Engineer: How does a binder cover exposed hydrophobic strands while satisfying the charged residues around them? That is the problem on this Surface-adhesin protein E-like domain-containing protein from Betaproteobacteria.

The target: MPTNAPNVVYAIDFDSLERQGDVVRFRDKLTYRVPDRTDSASGRLIKEKHMRRVMQCDRHMQGLLSGALYSDDGHMIEQVSFNAEQLVMSAIPAGSLAEFELNLVCSQPAKATPSANSAQP

The starting nanobody: QVQLVETGGGLVQAGGSLRLSCAASGSIYIISAFGWFRQAPGKEREFVATIRWRDGGTYYADSVKGRFTISRDNGKNMVYLQMHSLKPEDTAIYYCAARNPWLIDLPNTYNYWGQGTQVTVSS

Co-folded model of the target and the binder:
Amino acid sequence: MPTNAPNVVYAIDFDSLERQGDVVRFRDKLTYRVPDRTDSASGRLIKEKHMRRVMQCDRHMQGLLSGALYSDDGHMIEQVSFNAEQLVMSAIPAGSLAEFELNLVCSQPAKATPSANSAQP
Amino acid sequence: QVQLVETGGGLVQAGGSLRLSCAASGSIYIISAFGWFRQAPGKEREFVATIRWRDGGTYYADSVKGRFTISRDNGKNMVYLQMHSLKPEDTAIYYCAARNPWLIDLPNTYNYWGQGTQVTVSS
Repeated sequence: MPTNAPNVVYAIDFDSLERQGDVVRFRDKLTYRVPDRTDSASGRLIKEKHMRRVMQCDRHMQGLLSGALYSDDGHMIEQVSFNAEQLVMSAIPAGSLAEFELNLVCSQPAKATPSANSAQP
Repeated sequence: QVQLVETGGGLVQAGGSLRLSCAASGSIYIISAFGWFRQAPGKEREFVATIRWRDGGTYYADSVKGRFTISRDNGKNMVYLQMHSLKPEDTAIYYCAARNPWLIDLPNTYNYWGQGTQVTVSS
């Protein structure tokens, strides 16, 4: 019987997944069950964090392309976005939640054109 | 990357004061908050205080509220912990920490840590 349910749920948008060689780009989000201000630099209550990420599957590296915080009523509170010069790749530690996400997105088949597969010429 | 270096620890009599400093360097623009944590021998690391980087909003553990003040200087990338009315139970290694809220990790996980500075309060 749980006594402390987790306050957050992470979700990966697998329909957003784009693969180019070793590199995977995708969106994920974090939803708070009870809105929380801890991760808001401005101190406003967050309901959802939306991220667009890049990962290097073989190198076990991650980067943030963009992110946004949304309040419970759906308004954007804060956002960040990065061009190629600003992008910082960080190592993904073994055993981490980030490694779990890496393995999920890196094991997914890339979205293909609807009629292209190994069974169809 | 973000590096954190604490200074200002030492030995002080009960009722005394100390000010800790944390110098931050690197990719500060991704950090939502800085905090101070402490660990006494044989105990788990515990939260002391946090400050949101952009608006300066603060939050304190109940055990230090009214006695400790966290502050920052954005221009110098410095975070401070002013401690007053120190008690022997405040004796611990004090760590500066920073939160990158965009990493995939457990909620409220601080991602960057200094090596710590010792505070000893004699009775």

Analyst: Every structure and outcome here is computed, with no experimental confirmation. Numbering is sequential along each chain, not by antibody convention, and residues are the binder's unless marked as the target's. Each round mutates the incumbent, the best design so far, which stays unless beaten.

Engineer: How would you describe the impact of Arg52 to Thr, Arg54 to Leu, Leu106 to Glu and Pro107 to Val?

Analyst: Strongly negative, most likely. The arginines originally lie against target Ala41, and Pro107 against target Val8. The variant has no reliable pose to compare.

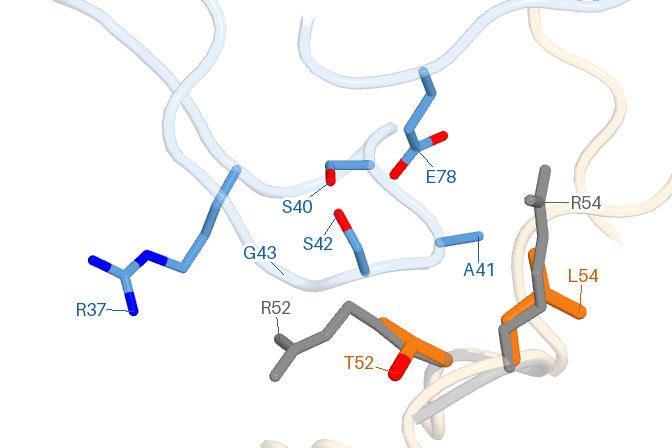
Arg52 to Thr and Arg54 to Leu, overlaid on the earlier pose near target Ala41, with old side chains gray, new ones orange and target residues blue. Only one of the repeated predictions is pictured each time, with dashes for its possible hydrogen bonds; some don't hold up in repeat predictions, and the text doesn't count them.

Engineer: Rank Ser32 to Ile, Arg52 to Ser and Leu103 to Ala against the incumbent.

Analyst: The incumbent is predicted to bind more strongly. Serine may be too short to replace Arg52 against target Ala41 and Gly43, but the variant's placement is uncertain.

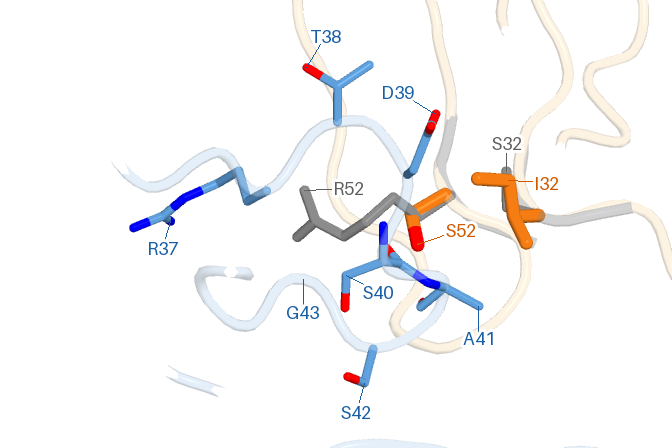
Arg52 to Ser and Ser32 to Ile, overlaid near target Asp39 and Ala41.

Engineer: What's the likely effect of Ser27 to Gly, Arg54 to Thr, Pro107 to Ala and Asn108 to Ser?

Analyst: Likely a large loss. All four side chains shrink, perhaps sacrificing packing on target Ala41 and Val8, though no dependable pose emerges.

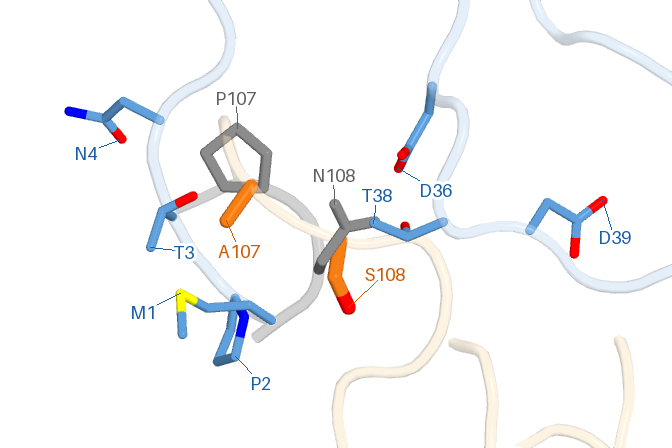
Asn108 to Ser and Pro107 to Ala, near target Asp36 and Thr38.

Engineer: Suppose Tyr29 to Asp, Leu103 to Tyr, Ile104 to Phe and Leu106 to Glu are introduced.

Analyst: Binding would probably weaken. Ile104, in CDR3, nestles among target Tyr10, Leu97 and Ala98. An aromatic ring may fit poorly there, but the new geometry is unresolved.

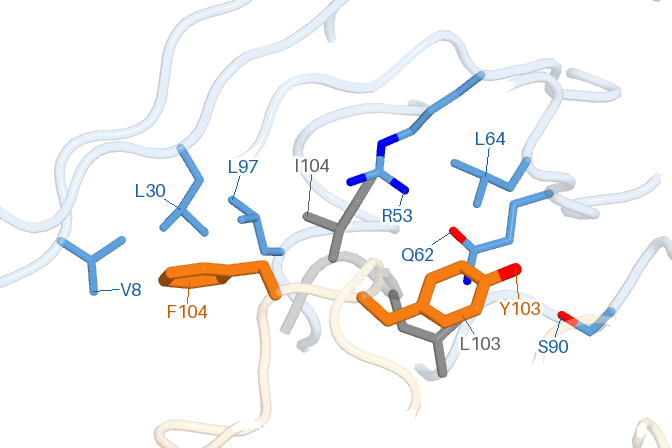
Ile104 to Phe and Leu103 to Tyr, near target Arg53 and Leu97.

Engineer: Evaluate Ile28 to Val, Ile30 to Glu and Leu106 to Gly.

Analyst: A better binder by prediction, and the new incumbent. The pose shifts: Glu30 in CDR1 packs against target Leu64, whose backbone hydrogen-bonds with binder Tyr29, and Pro101 reaches target Leu69. Val28 and Gly106 make no consistent contact, though glycine's flexibility may let CDR3 resettle.

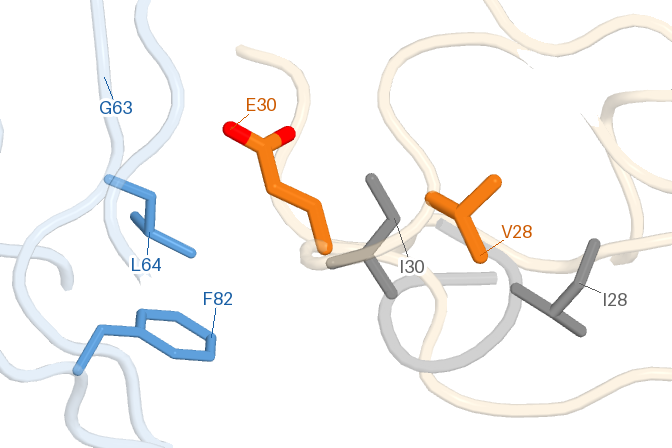
Ile30 to Glu and Ile28 to Val, near target Leu64 and Phe82.

Engineer: What impact do Ser32 to Asp, Leu103 to Gly, Asp105 to Asn and Tyr110 to Phe have?

Analyst: Very negative, most likely. Asp32 presses against target Glu78, plausibly repelling it, and that glutamate's salt bridge passes from binder Arg99 to Arg52. Position 105 also releases target Leu97.

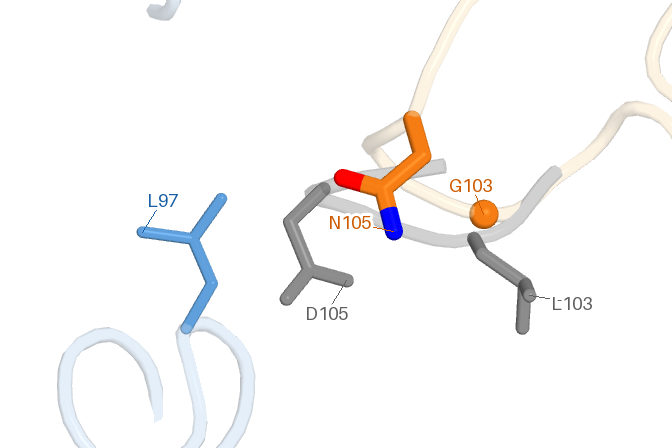
Asp105 to Asn and Leu103 to Gly, near target Leu97.

Engineer: How do Thr50 to Asn, Arg54 to Asn, Trp102 to Phe and Tyr110 to Leu rank?

Analyst: The incumbent is predicted to be far stronger. Trp102 covers a hydrophobic patch including target Met51, Leu64, Leu69 and Val80. Phenylalanine may underfill it, although the variant cannot be placed confidently.

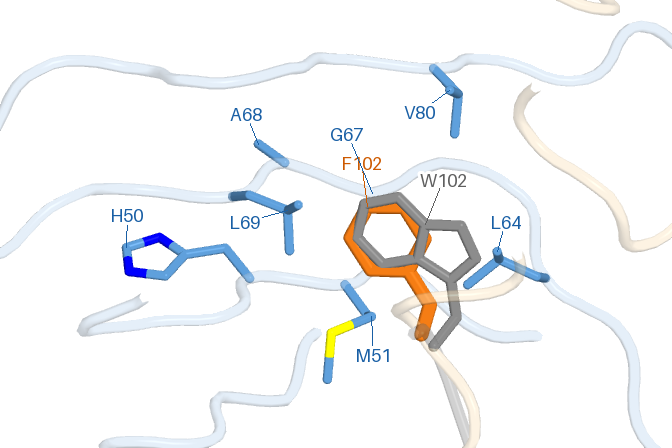
Trp102 to Phe, near target Met51, Leu64 and Val80.

Engineer: What should follow from Ser32 to Lys, Tyr59 to Arg, Pro101 to Asp and Ile104 to Lys?

Analyst: Likely a large loss, with no trustworthy pose. Charges replace nonpolar side chains that touch target Leu69 and Leu97, where shedding water would presumably be costly.

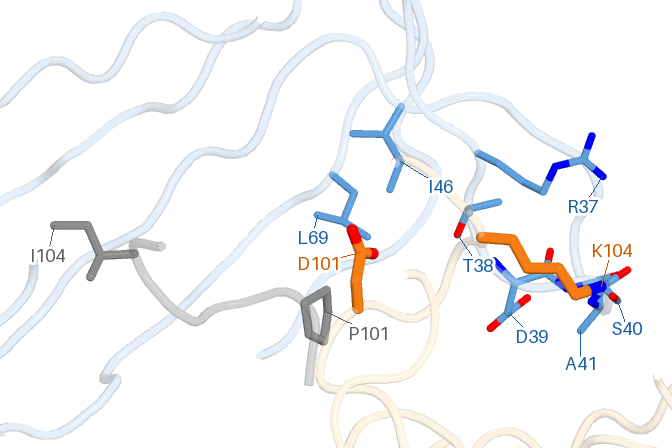
Ile104 to Lys and Pro101 to Asp, overlaid near target Asp39 and Leu69.

Engineer: What happens with Thr50 to Phe, Arg54 to Asp, Arg99 to Lys and Leu103 to Ala?

Analyst: Binding probably weakens sharply. Position 54 in CDR2 leaves target Val80 and Phe82. Lys99 keeps its positive charge but pairs with target Asp39 instead of Glu78, so conserving charge need not conserve contacts.

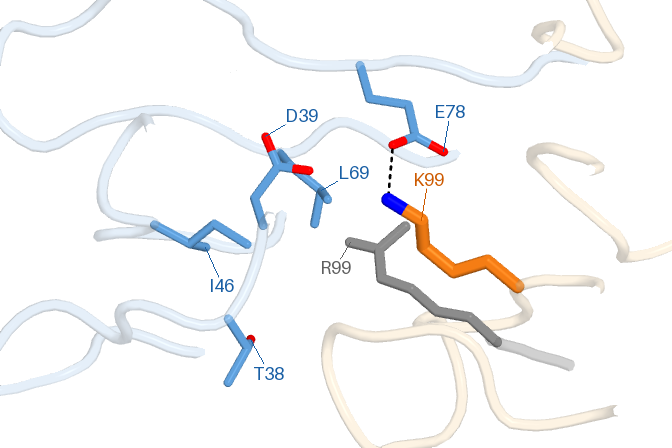
Arg99 to Lys, near target Asp39 and Glu78.

Engineer: Arg52 to Gly, Thr109 to Arg and Tyr110 to Phe: better, worse or equivalent?

Analyst: Predicted worse. Position 110 loses its packing against target Asp39, Arg99 loses its bridge to target Glu78, and none of the new residues makes a lasting contact.

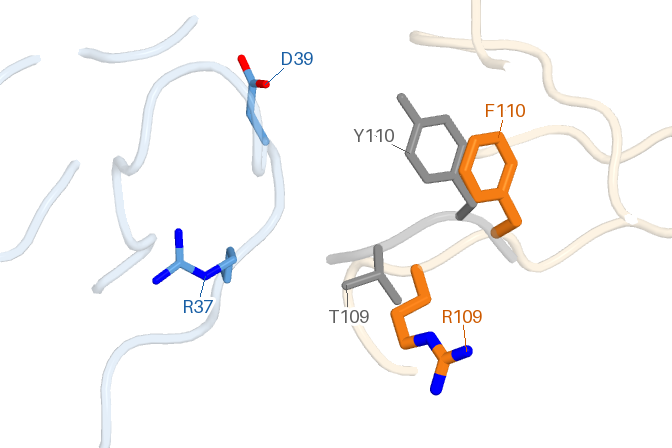
Thr109 to Arg and Tyr110 to Phe, near target Arg37 and Asp39.

Engineer: Describe the impact of Tyr29 to Gly, Ala33 to Asp, Pro107 to Asp and Tyr110 to Phe.

Analyst: Positive, most likely, and all four carry forward. Asp33 gains a salt bridge with target Arg44, while Gln1, Ser27 and Glu30 reach target Ser90, Val88 and Phe82 respectively. These gains apparently outweigh losing Tyr29's broad packing and Arg99's bridge.

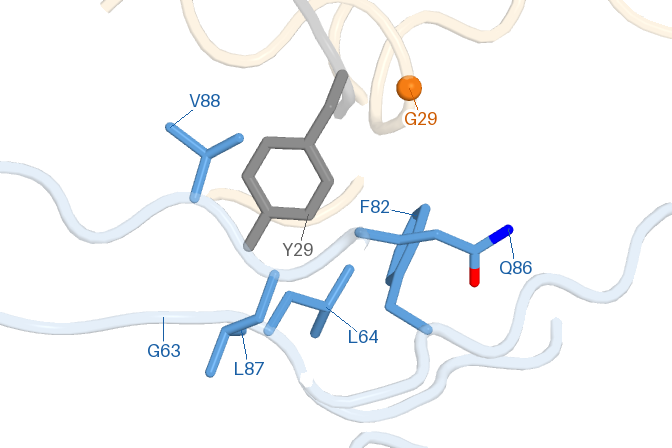
Tyr29 to Gly, near target Phe82 and Val88.

Engineer: Rank Arg52 to Leu, Pro101 to Arg, Trp102 to Asp and Gly106 to Val.

Analyst: The incumbent is expected to bind far more strongly. Aspartate seems ill suited to the hydrophobic patch under Trp102, but the variant has no credible pose to show this.

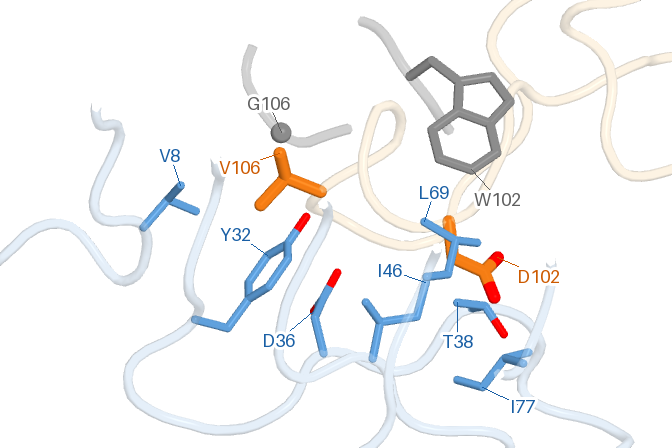
Trp102 to Asp and Gly106 to Val, overlaid near target Tyr32 and Leu69.

Engineer: What's the likely effect of Gly29 to Tyr, Arg99 to Tyr, Pro101 to Val and Gly106 to Pro?

Analyst: Likely a loss. Val101 preserves its predecessor's contacts, but position 106 trades a backbone hydrogen bond to target Tyr32 for one to target Arg37. Despite Pro106's new packing, the shifted pose separates Glu30 from target Leu64.

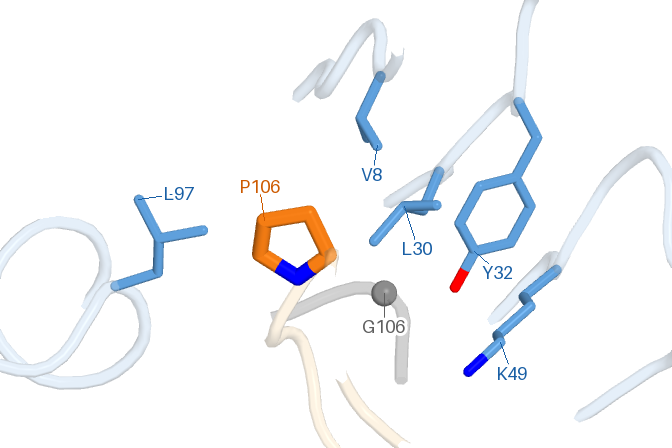
Gly106 to Pro, near target Val8, Tyr32 and Leu97.

Engineer: Suppose the mutations are Arg52 to Ser, Arg54 to His, Asp105 to Arg and Asp107 to Glu.

Analyst: Binding would probably weaken greatly, and the pose becomes uncertain. The original residues make little favorable contact, so contacts don't explain this.

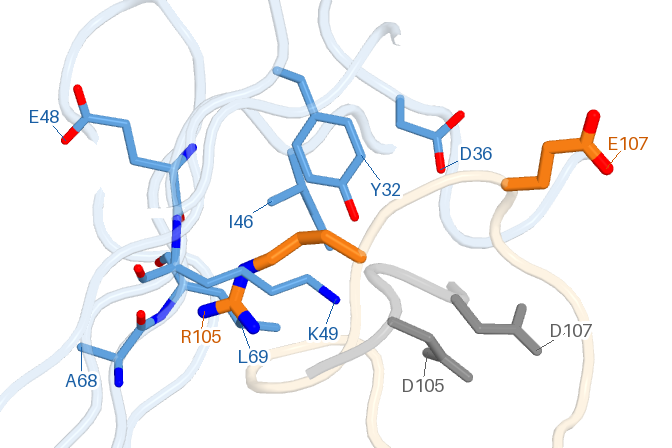
Asp105 to Arg and Asp107 to Glu, overlaid near target Asp36 and Lys49.

Engineer: Evaluate Ser27 to Thr, Ser32 to Val and Asn108 to Asp.

Analyst: Much worse, as modelled. Asn108 hydrogen-bonds to target Tyr32, Asp36 and Lys49. Aspartate bridges to that lysine but loses target Asp36, plausibly because its side chain cannot donate a hydrogen bond. The pose moves, and Val32 lacks serine's bond to target Glu78.

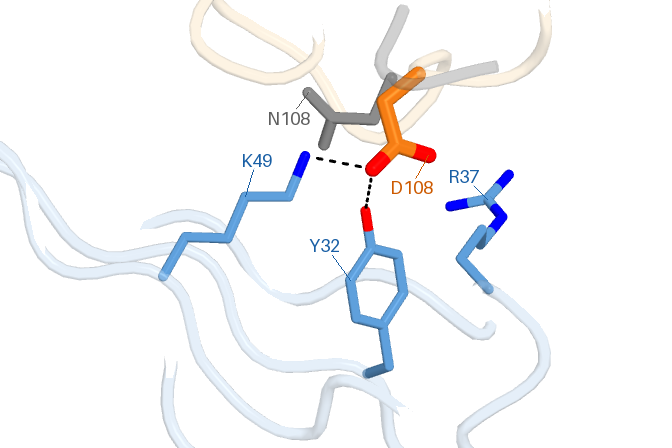
Asn108 to Asp, with the old binder overlaid, near target Tyr32 and Lys49.

Engineer: What impact do Glu30 to Leu, Arg99 to Thr, Gly106 to Leu and Asn108 to Ser have?

Analyst: Strongly negative, most likely. Leu30 keeps the same packing partners, but positions 106 and 108 lose their hydrogen bonds, and Asp33 its bridge to target Arg44.

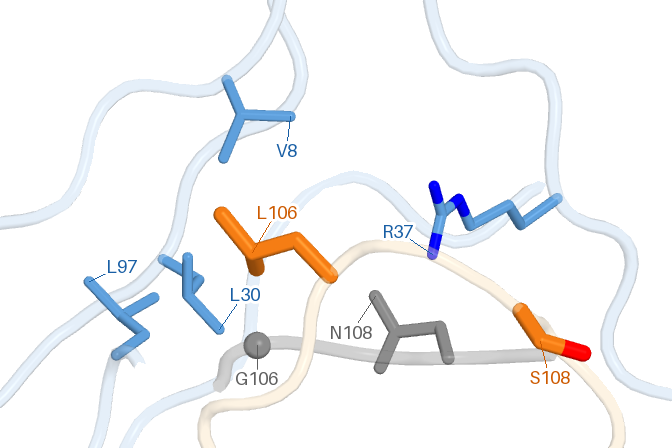
Asn108 to Ser and Gly106 to Leu, with the old binder overlaid, near target Leu30 and Arg37.

Engineer: How do Arg52 to Gly, Asp55 to Ser, Gly57 to Ser and Arg99 to Leu rank?

Analyst: The variant is predicted to be stronger and becomes the incumbent. Both arginines sit near target Arg44, so removing them plausibly relieves repulsion. Leu99 settles against target Asp39 and Ser40, which gain hydrogen bonds with binder Phe110's backbone and Asp33 respectively.

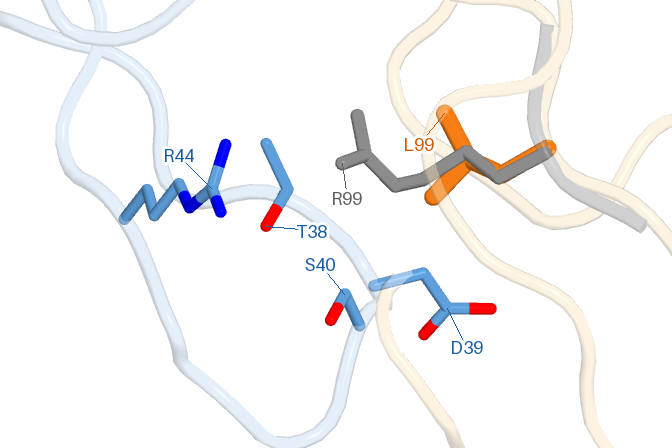
Arg99 to Leu, near target Asp39, Ser40 and Arg44.

Engineer: What should follow from Ser27 to Asp, Ser32 to Arg, Gly106 to Lys and Asn108 to Asp?

Analyst: Likely a large loss, even though Arg32 bridges to target Asp39 and Glu78. The pose shifts, position 106 releases target Tyr32, and position 108 loses its bonds to target Asp36 and Asp39.

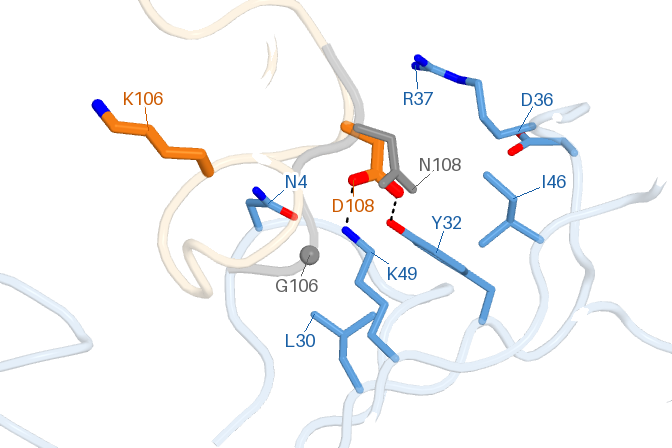
Asn108 to Asp and Gly106 to Lys, near target Tyr32, Asp36 and Lys49.

Engineer: Which design is best overall?

Analyst: The incumbent carrying Leu99, predicted to be far better than the start, with a confidently modelled interface: QVQLVETGGGLVQAGGSLRLSCAASGSVGEISDFGWFRQAPGKEREFVATIGWRSGSTYYADSVKGRFTISRDNGKNMVYLQMHSLKPEDTAIYYCAALNPWLIDGDNTFNYWGQGTQVTVSS

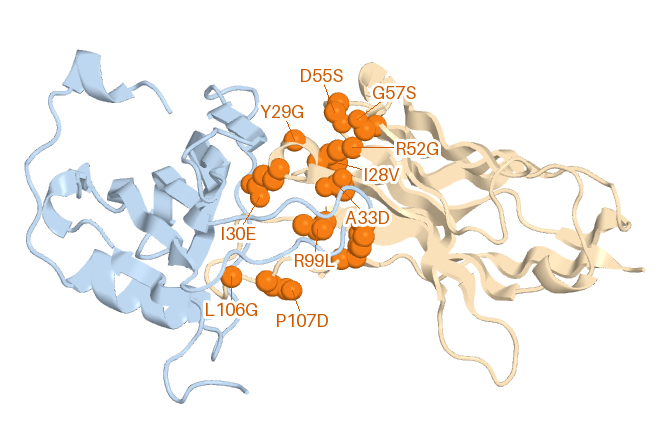
The final complex, with the target pale blue, the binder pale orange and side chains changed from the start as orange spheres.

Engineer: What does this target want from a binder?

Analyst: The predictions favor a hydrophobic CDR3 core: large, aromatic Trp102 on the strand patch, compact Pro101 against target Leu69, and aliphatic Ile104 by target Tyr10 and Leu97. Beside it, they favor flexible Gly106 and an amide at 108 that can both donate and accept hydrogen bonds. Asp33, Leu99 and Phe110 hold the target's Asp39 and Ser40 loop, while Glu30 covers target Leu64 and Phe82.

They disfavor charges in the core, larger residues at 106, positive charge near target Arg44, and salt bridges gained at the expense of existing hydrogen bonds. Because the mutations come in groups, each preference remains an inference.